Side-chain changes in a minibinder for an InsJ-like helix-turn-helix protein

Target sequence: MVKFTLEQKINGVKQYLSGVEGHRIIAERIGVHSSVFLNWIKQYELHGNEAFLKRYTNYSVQYKLDVLNYMNDNGTSINETAAIFNIPSPSRVREWLKAFDSGGIDALLFHHVSLLY

Starting binder sequence: PSERFLELAREAIERLRRRITPRDRRLIRRALEAGREYPDPEDAFLFFHAGIAIALKVSGLPIEERDEIFEAVRESPEALEEMVRRIEEVLA

A model of the two together, with the target as the first chain:
């Protein structure tokens, strides 16, 4: 069970911003995967304090699809997309993409198939 | 919108004009267009906020001043519209 409080995220990012230690050392000390920690830094760089605010967001199916469409249209990576939309974990975007590819492609992607294939 | 918000918005836009790249334009434009097309205000706000966040980071405005803008646009639909409109003028 690994769940990070807002305060832990703030402390980690501020330690990185102080310039004393590299991101890998800080991530290891916190007990977070370095790619996740890099996403926290990117989110803070984009959203400031908004990156640290607790969000009670159940993402609608339509919102998830539109984020994936944004990613496809602009060629943003999963990590970059999560940062842009202040999504705490890039794995959520990856899960949306995997679910969409396996279960929901035919109906919605029909309008966008020519751009993907 | 407050005088402080308008001052920050003006500075951010001046900086954005000097720093924006073609890639930045594409990323910001697509997010703001998505916000304009959404009938649900909650989803629209999320897309507008994403576009504003990219624009403000590209502008180089200090993080504390960007936080003031974020707070204003969250609290005031008029501030949100004003910020989006000013960014769209840069993109035109």
């Amino acid at each position: 069970m690994v769940k990070f409080t807002l305060e832990q995220k703030i402390n980690g990012v501020k330690q990185y911003l102080s310039g004393v230690e590299g991101h890998r050392i800080i991530a290891e000390r916190i007990g977070v995967h370095s790619s996740v920690f890099l996403n926290w830094i990117k989110q803070y760089e984009l959203h400031g304090n908004e990156a640290f605010l607790k969000r009670y967001t159940n993402y609608s199916v339509q919102y998830k699809l539109d984020v994936l469409n944004y990613m496809n249209d602009n060629g943003t990576s999963i990590n970059e997309t999560a940062a842009i939309f202040n999504i705490p974990s890039p794995s959520r975007v990856r899960e949306w993409l995997k679910a969409f590819d396996s279960g929901g492609i035919d109906a919605l992607l029909f309008h966008h198939v020519s751009l993907l294939y | 919108p407050s005088e402080r918000f308008l001052e920050l918005a003006r500075e951010a836009i001046e900086r954005l004009r000097r720093r924006i790249t073609p890639r930045d334009r594409r990323l910001i434009r697509r997010a703001l267009e998505a916000g304009r097309e959404y009938p649900d205000p909650e989803d629209a706000f999320l897309f507008f906020h994403a576009g504003i966040a990219i624009a403000l980071k590209v502008s180089g405005l200090p993080i504390e001043e960007r936080d003031e803008i974020f707070e204003a646009v969250r609290e005031s639909p008029e501030a949100l519209e004003e910020m989006v409109r000013r960014i769209e003028e840069v993109l035109a």

The target is the insertion element IS150 protein InsJ-like helix-turn-helix domain-containing protein from Bacillaceae. Its site is mostly helical, combining aromatic and nonpolar residues (Tyr63, Tyr70, Ile84, Phe85) with acidic ones (Glu50, Asp66, Asp73, Glu80). The 92-residue binder meets it with helices 2, 3 and 4 and a loop. All structures and binding effects here are computed, not measured. Each variant is compared with the parent, the best design up to that point.

1. Problem: What does L27V+F47L+R74V do to the starting design? Solution: It comes out far behind in the prediction, with no reliable placement on the target. In the parent, binder Leu27 lies against target Tyr70, binder Phe47 against target Tyr63 and Phe85, and binder Arg74 pairs with target Glu50. Smaller side chains and a lost charge plausibly weaken these contacts together.

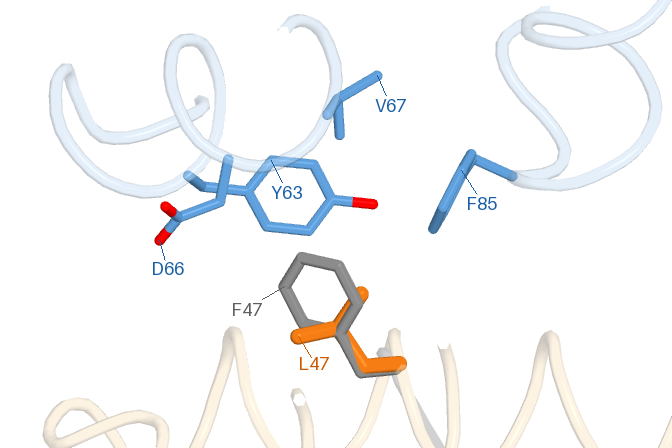
F47L, overlaid on the parent's pose near target Tyr63, Asp66 and Phe85, with the old side chain gray, the new one orange and target residues blue. The close-ups each come from a single predicted structure, whose polar contacts are dashed; the discussion ignores those that don't recur across predictions.

2. Problem: How does R66Y fare in helix 4? Solution: Predicted binding is reduced, and the pose is uncertain. The parent's Arg66 hydrogen-bonds to the backbone of target Glu45, a reach that a rigid, uncharged tyrosine may not reproduce.

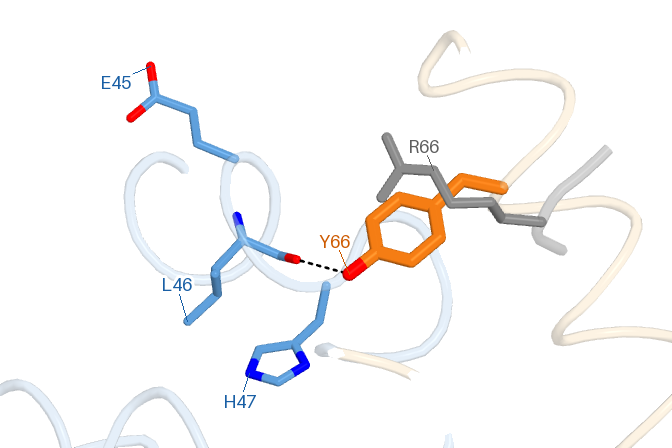
R66Y beside target Glu45, Leu46 and His47.

3. Problem: What follows from I63P+D67I+F70Y, all in helix 4? Solution: The modelled interface deteriorates sharply, leaving no dependable pose. Isoleucine cannot make binder Asp67's side-chain hydrogen bonds to target Asn49, and proline may distort the helix where binder Ile63 meets target Tyr44. The individual effects cannot be separated.

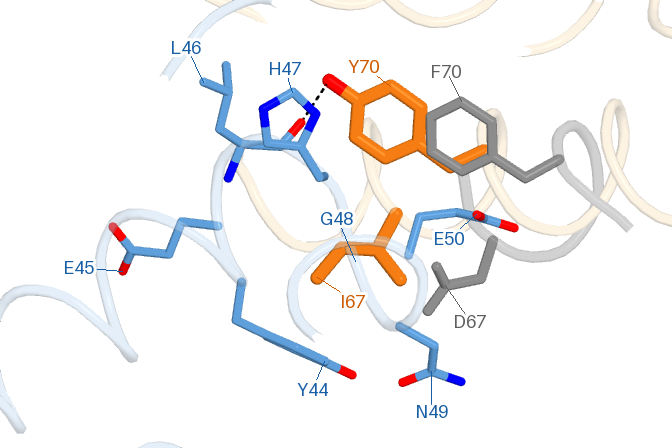
F70Y and D67I near target His47, Asn49 and Glu50.

4. Problem: What about R23M+F47M+F70W? Solution: This variant falls far behind in the prediction and cannot be placed with confidence. Methionine lacks the charge that pairs binder Arg23 with target Glu80. The binder also trades the Phe47 ring for a flexible chain and enlarges the ring facing target His47, either of which could disturb packing.

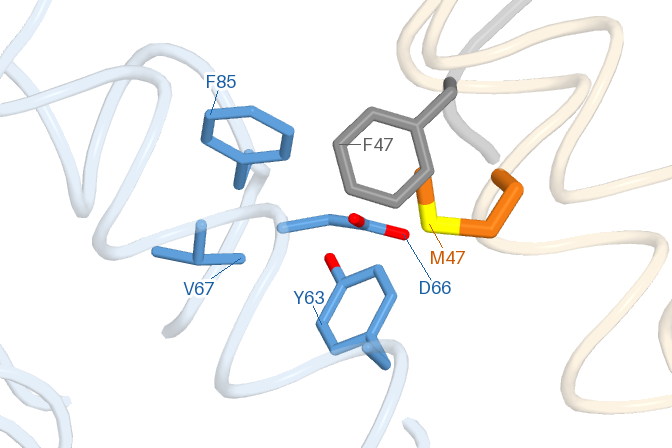
F47M among target Tyr63, Asp66 and Phe85.

5. Problem: How does L27F+K57R+F70M compare? Solution: Predicted binding is greatly reduced, with no trustworthy pose to explain why. Binder Lys57 keeps its charge as arginine, but phenylalanine might crowd target Tyr70, and methionine removes the binder ring that rests on target His47.

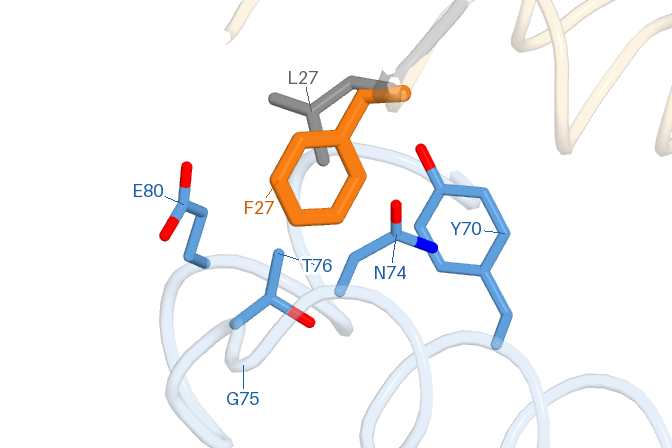
L27F, overlaid on the parent's pose near target Tyr70 and Asn74.

6. Problem: What happens with R30Y in helix 2? Solution: The modelled interface improves. Binder Arg30 lies against target Tyr70 and forms a salt bridge with target Asp73. Tyrosine keeps the Tyr70 contact, hydrogen-bonds to Asp73 and adds packing on Asp73 and Asn74. A ring with a polar tip apparently suits this patch better than a charge. This variant becomes the parent.

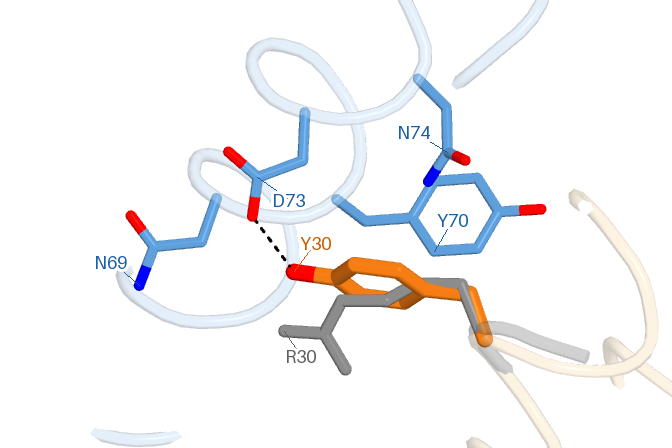
R30Y beside target Tyr70, Asp73 and Asn74.

7. Problem: What does D43Q+K57Y+D67N do? Solution: It comes out ahead in the prediction. Binder Gln43 keeps the contacts with target Ser60 and Tyr63, and binder Tyr57 those with target Glu45 and Leu46. Binder Asn67 holds the backbone of target Asn49 but loses the bond to its side chain, while binder Tyr38 gains contact with target Tyr63. These modest shifts single out no cause, and all three changes carry forward.

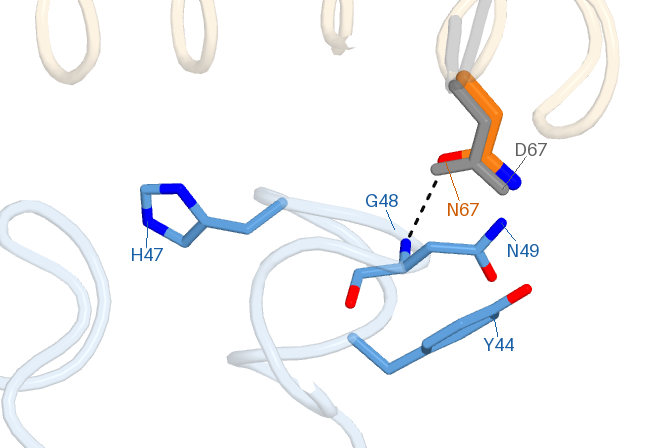
D67N near target Gly48 and Asn49.

8. Problem: Where does Q43E+L46R+F70Y leave the design? Solution: Predicted binding is essentially unchanged, so the parent stays. Binder Glu43 adds a hydrogen bond to the backbone of target Ser60, binder Arg46 extends to target Tyr59, and binder Tyr70 bonds to the backbone of target Leu46. Extra contacts do not guarantee a better prediction.

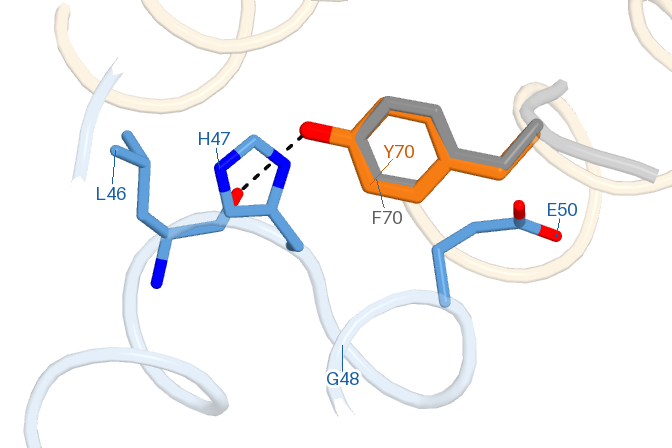
F70Y beside target Leu46, His47 and Glu50.

9. Problem: What is the effect of Y30W+I54G+F70W? Solution: The modelled interface deteriorates greatly. Binder Trp30 shifts toward target Asp66 and Asn69, giving up the Asp73 hydrogen bond. Binder Gly54 leaves target Ile84 uncovered, and binder Trp70 loses target His47. Hydrogen bonds from binder Leu27 and Tyr38 also disappear, suggesting a wider disturbance.

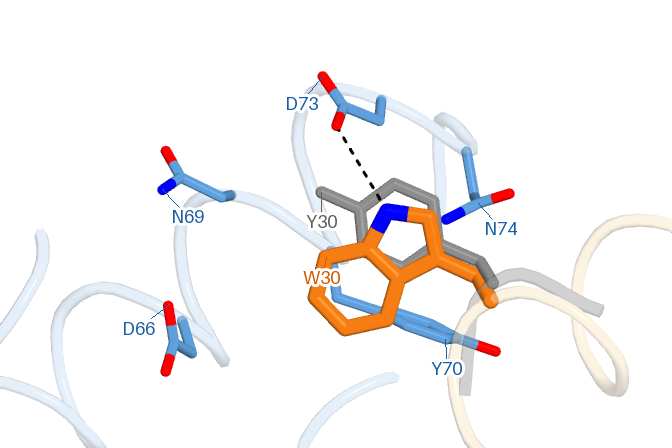
Y30W near target Asp66, Asn69, Tyr70 and Asp73.

10. Problem: How does R23A+F70W+R74Y perform? Solution: It lands far behind in the prediction. The binder loses its salt bridges to target Glu80 and Glu50, and its Trp70 touches target His47 but no longer Glu50. Packing by binder Tyr74 and a new bridge from binder Glu64 to target Lys14 apparently fail to compensate.

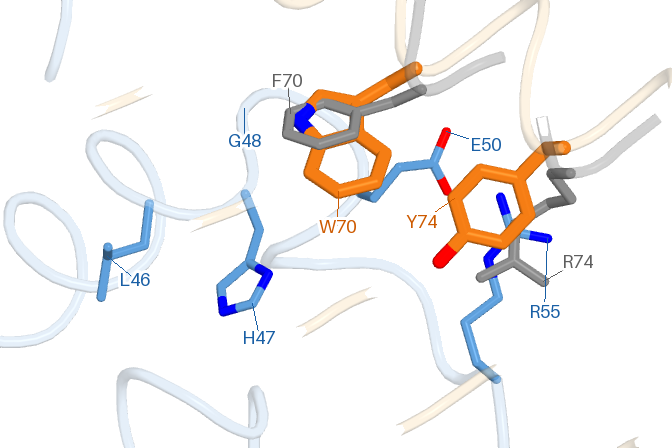
F70W and R74Y near target His47, Glu50 and Arg55.

11. Problem: What comes of E42K+L46K+I63D? Solution: Predicted binding drops steeply. Binder Lys46 still rests on target Tyr63, and binder position 42 loses only a faint contact with target Tyr56. The clearest loss is binder Ile63's packing on target Tyr44 and Gly48, which a short, charged aspartate seems unable to replace, though the other changes may contribute.

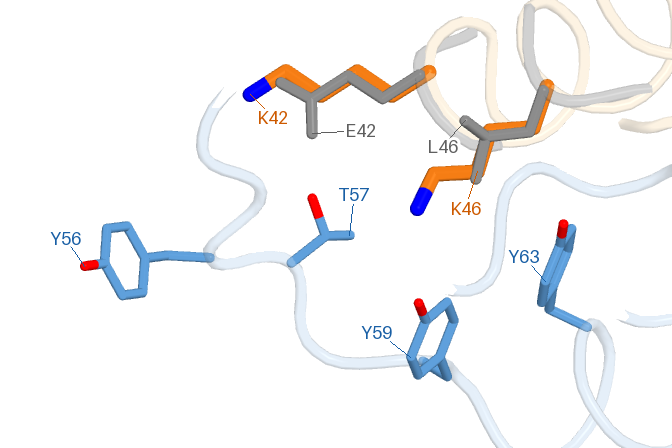
L46K and E42K near target Tyr56, Tyr59 and Tyr63.

12. Problem: And I54R+F70L+R74N? Solution: The modelled interface deteriorates severely, and the binder's position is uncertain. Arginine brings charge to where binder Ile54 meets nonpolar target Ile84. The binder also gives up the ring and the positive charge facing target Glu50. Any of these could matter.

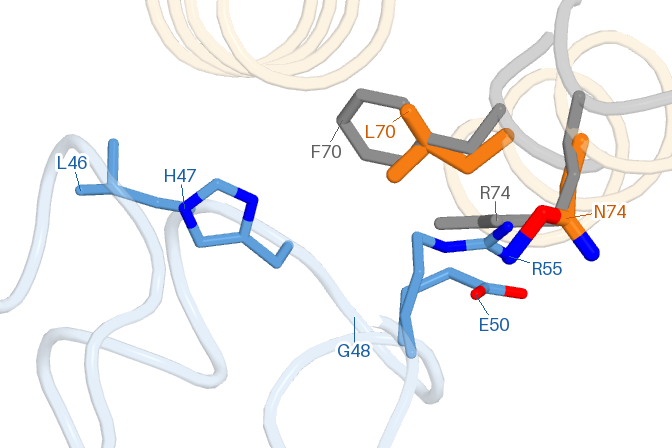
F70L and R74N near target His47 and Glu50.

13. Problem: What does L27E+A31D+Q43L bring? Solution: Predicted binding is much reduced, with no credible pose. Two acidic side chains would face target Tyr70, on an already acidic stretch of the target. Leucine also cannot make binder Gln43's side-chain hydrogen bond to target Ser60.

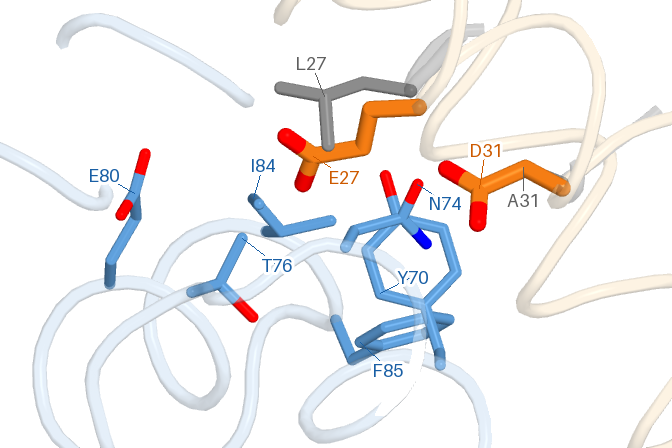
L27E and A31D, overlaid on the parent's pose near target Tyr70, Glu80 and Phe85.

14. Problem: How does L46A+I63F+F70D turn out? Solution: It trails far behind in the prediction, without a settled pose. Alanine offers target Tyr63 less surface, phenylalanine may be too bulky against target Tyr44 and Gly48, and aspartate could repel target Glu50.

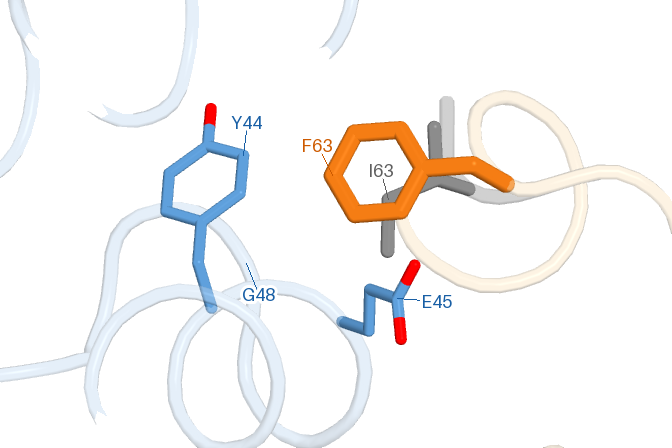
I63F beside target Tyr44, Glu45 and Gly48.

15. Problem: What does L27N do alone? Solution: The modelled interface deteriorates sharply. Binder Asn27 still touches target Asn74 but loses both the packing and the backbone hydrogen bond with target Tyr70. Binder Arg23's bridge to target Glu80 goes too, suggesting that leucine's nonpolar contact holds this part of helix 2 in place.

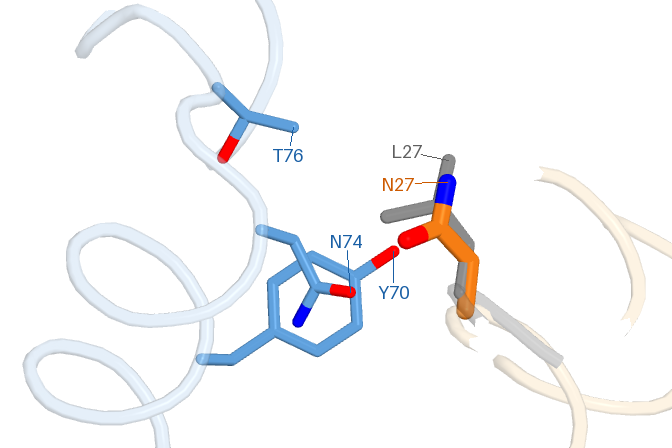
L27N near target Tyr70 and Asn74.

16. Problem: What results from L27I+A31L+F70A? Solution: Predicted binding is greatly reduced. Binder Leu31 gains contact with target Tyr70 and Phe85, but binder Ile27 only grazes target Tyr70 and Asn74, and binder Ala70 loses target His47. The bridge to target Glu80 and binder Ala50's contact with target Phe85 vanish. Shape may matter here as much as nonpolar character.

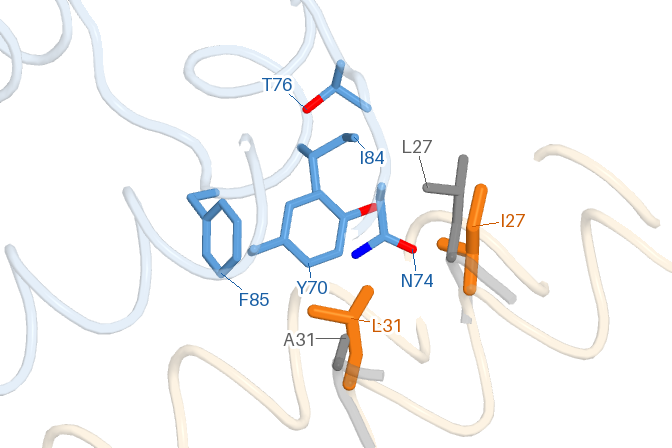
L27I and A31L near target Tyr70, Asn74 and Phe85.

17. Problem: How does A31I+A50L+R66K fare? Solution: It comes out far behind in the prediction. Binder Leu50 still meets target Ile84 and Phe85, and binder Lys66 keeps the bond to the backbone of target Glu45. Yet binder Ile31 finds no stable partner, and binder Arg23 and Leu27 lose contacts with target Glu80, Tyr70 and Asn74. Added bulk may push helix 2 away.

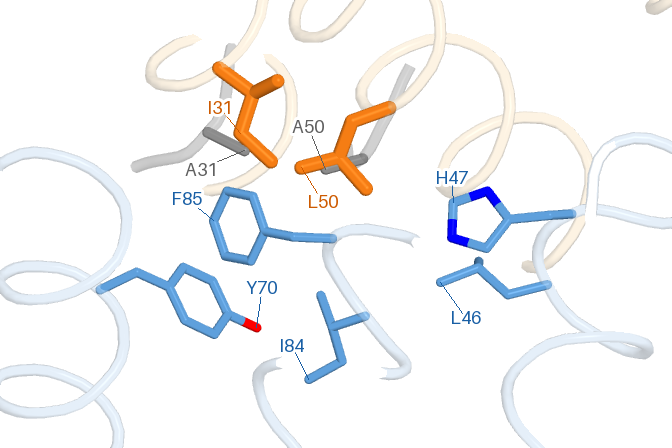
A50L and A31I near target Tyr70, Ile84 and Phe85.

18. Problem: What does Q43E+L46R+H49Q do? Solution: Predicted binding is improved, and this variant becomes the parent. Binder Glu43 adds a bond to the backbone of target Ser60, and binder Arg46 spans target Tyr59 and Tyr63. Binder Gln49 only brushes target His47 and Glu50, losing histidine's hydrogen bond to His47. Variant 8 shares the first two changes without a gain, so H49Q or keeping binder Phe70 may matter, but the contacts do not explain how.

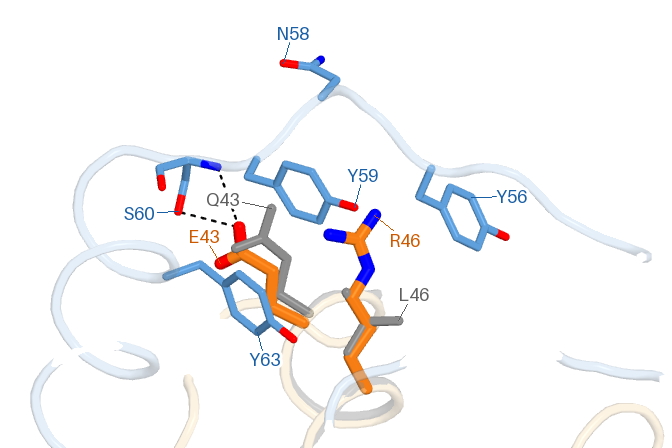
Q43E and L46R near target Tyr59, Ser60 and Tyr63.

19. Problem: What is the effect of I63N? Solution: The variant comes out behind in the prediction. Binder Ile63 sits against target Tyr44 and Gly48, whereas asparagine merely skims target Leu17 and Tyr44. As with aspartate in variant 11, a short polar side chain seems to fill this spot poorly.

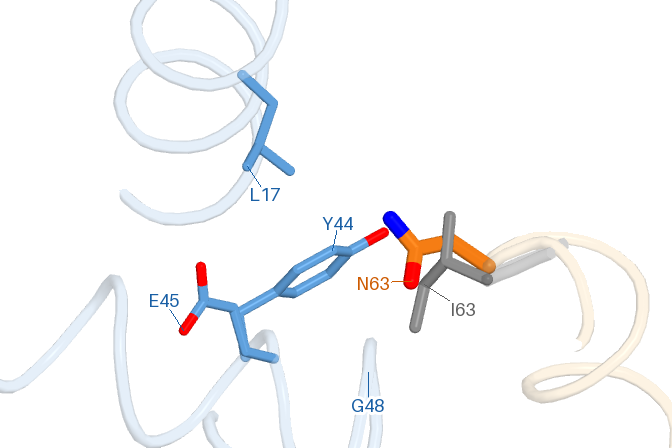
I63N near target Leu17, Tyr44 and Gly48.

The best design is variant 18, which differs from the start by R30Y+D43E+L46R+H49Q+K57Y+D67N. It comes out far ahead of the start in the prediction, with a confidently modelled interface.

Final binder sequence: PSERFLELAREAIERLRRRITPRDRRLIRYALEAGREYPDPEEAFRFFQAGIAIALYVSGLPIEERNEIFEAVRESPEALEEMVRRIEEVLA

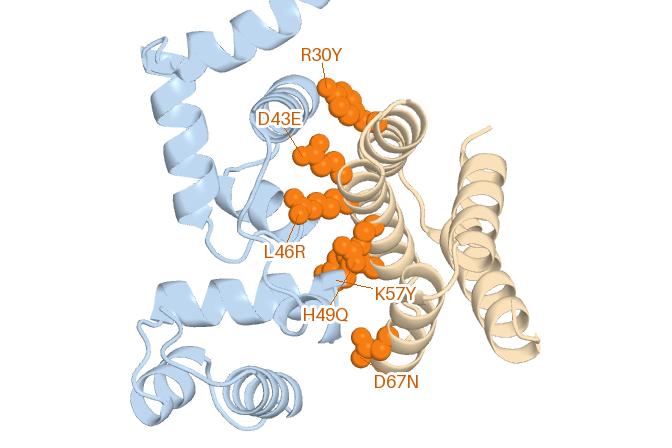
The final complex, with the target pale blue, the binder pale orange and side chains that differ from the start as orange spheres.

What does this target want from a binder? Single changes give the clearest evidence: the predictions favor binder Leu27 against target Tyr70, binder Tyr30 across target Tyr70 and Asp73, binder Ile63 against target Tyr44 and Gly48, and binder Arg66 reaching the backbone of target Glu45.

With less certainty, they favor keeping binder Phe47, Ala50 and Ile54 over target Tyr63, Phe85 and Ile84, and binder Phe70 (or possibly tyrosine) over target His47. Binder Arg23 and Arg74 supply positive charge for target Glu80 and Glu50, while binder Tyr38 hydrogen-bonds to target Asp66. Binder Glu43, Arg46, Gln49, Tyr57 and Asn67 are supported only in combination.

The predictions argue against short polar side chains at binder positions 27 and 63 and tyrosine at 66. They also disfavor combinations that enlarge binder Ala31 or Ala50, replace the ring at 47, put tryptophan or a nonaromatic residue at 70, or remove the arginines at 23 and 74.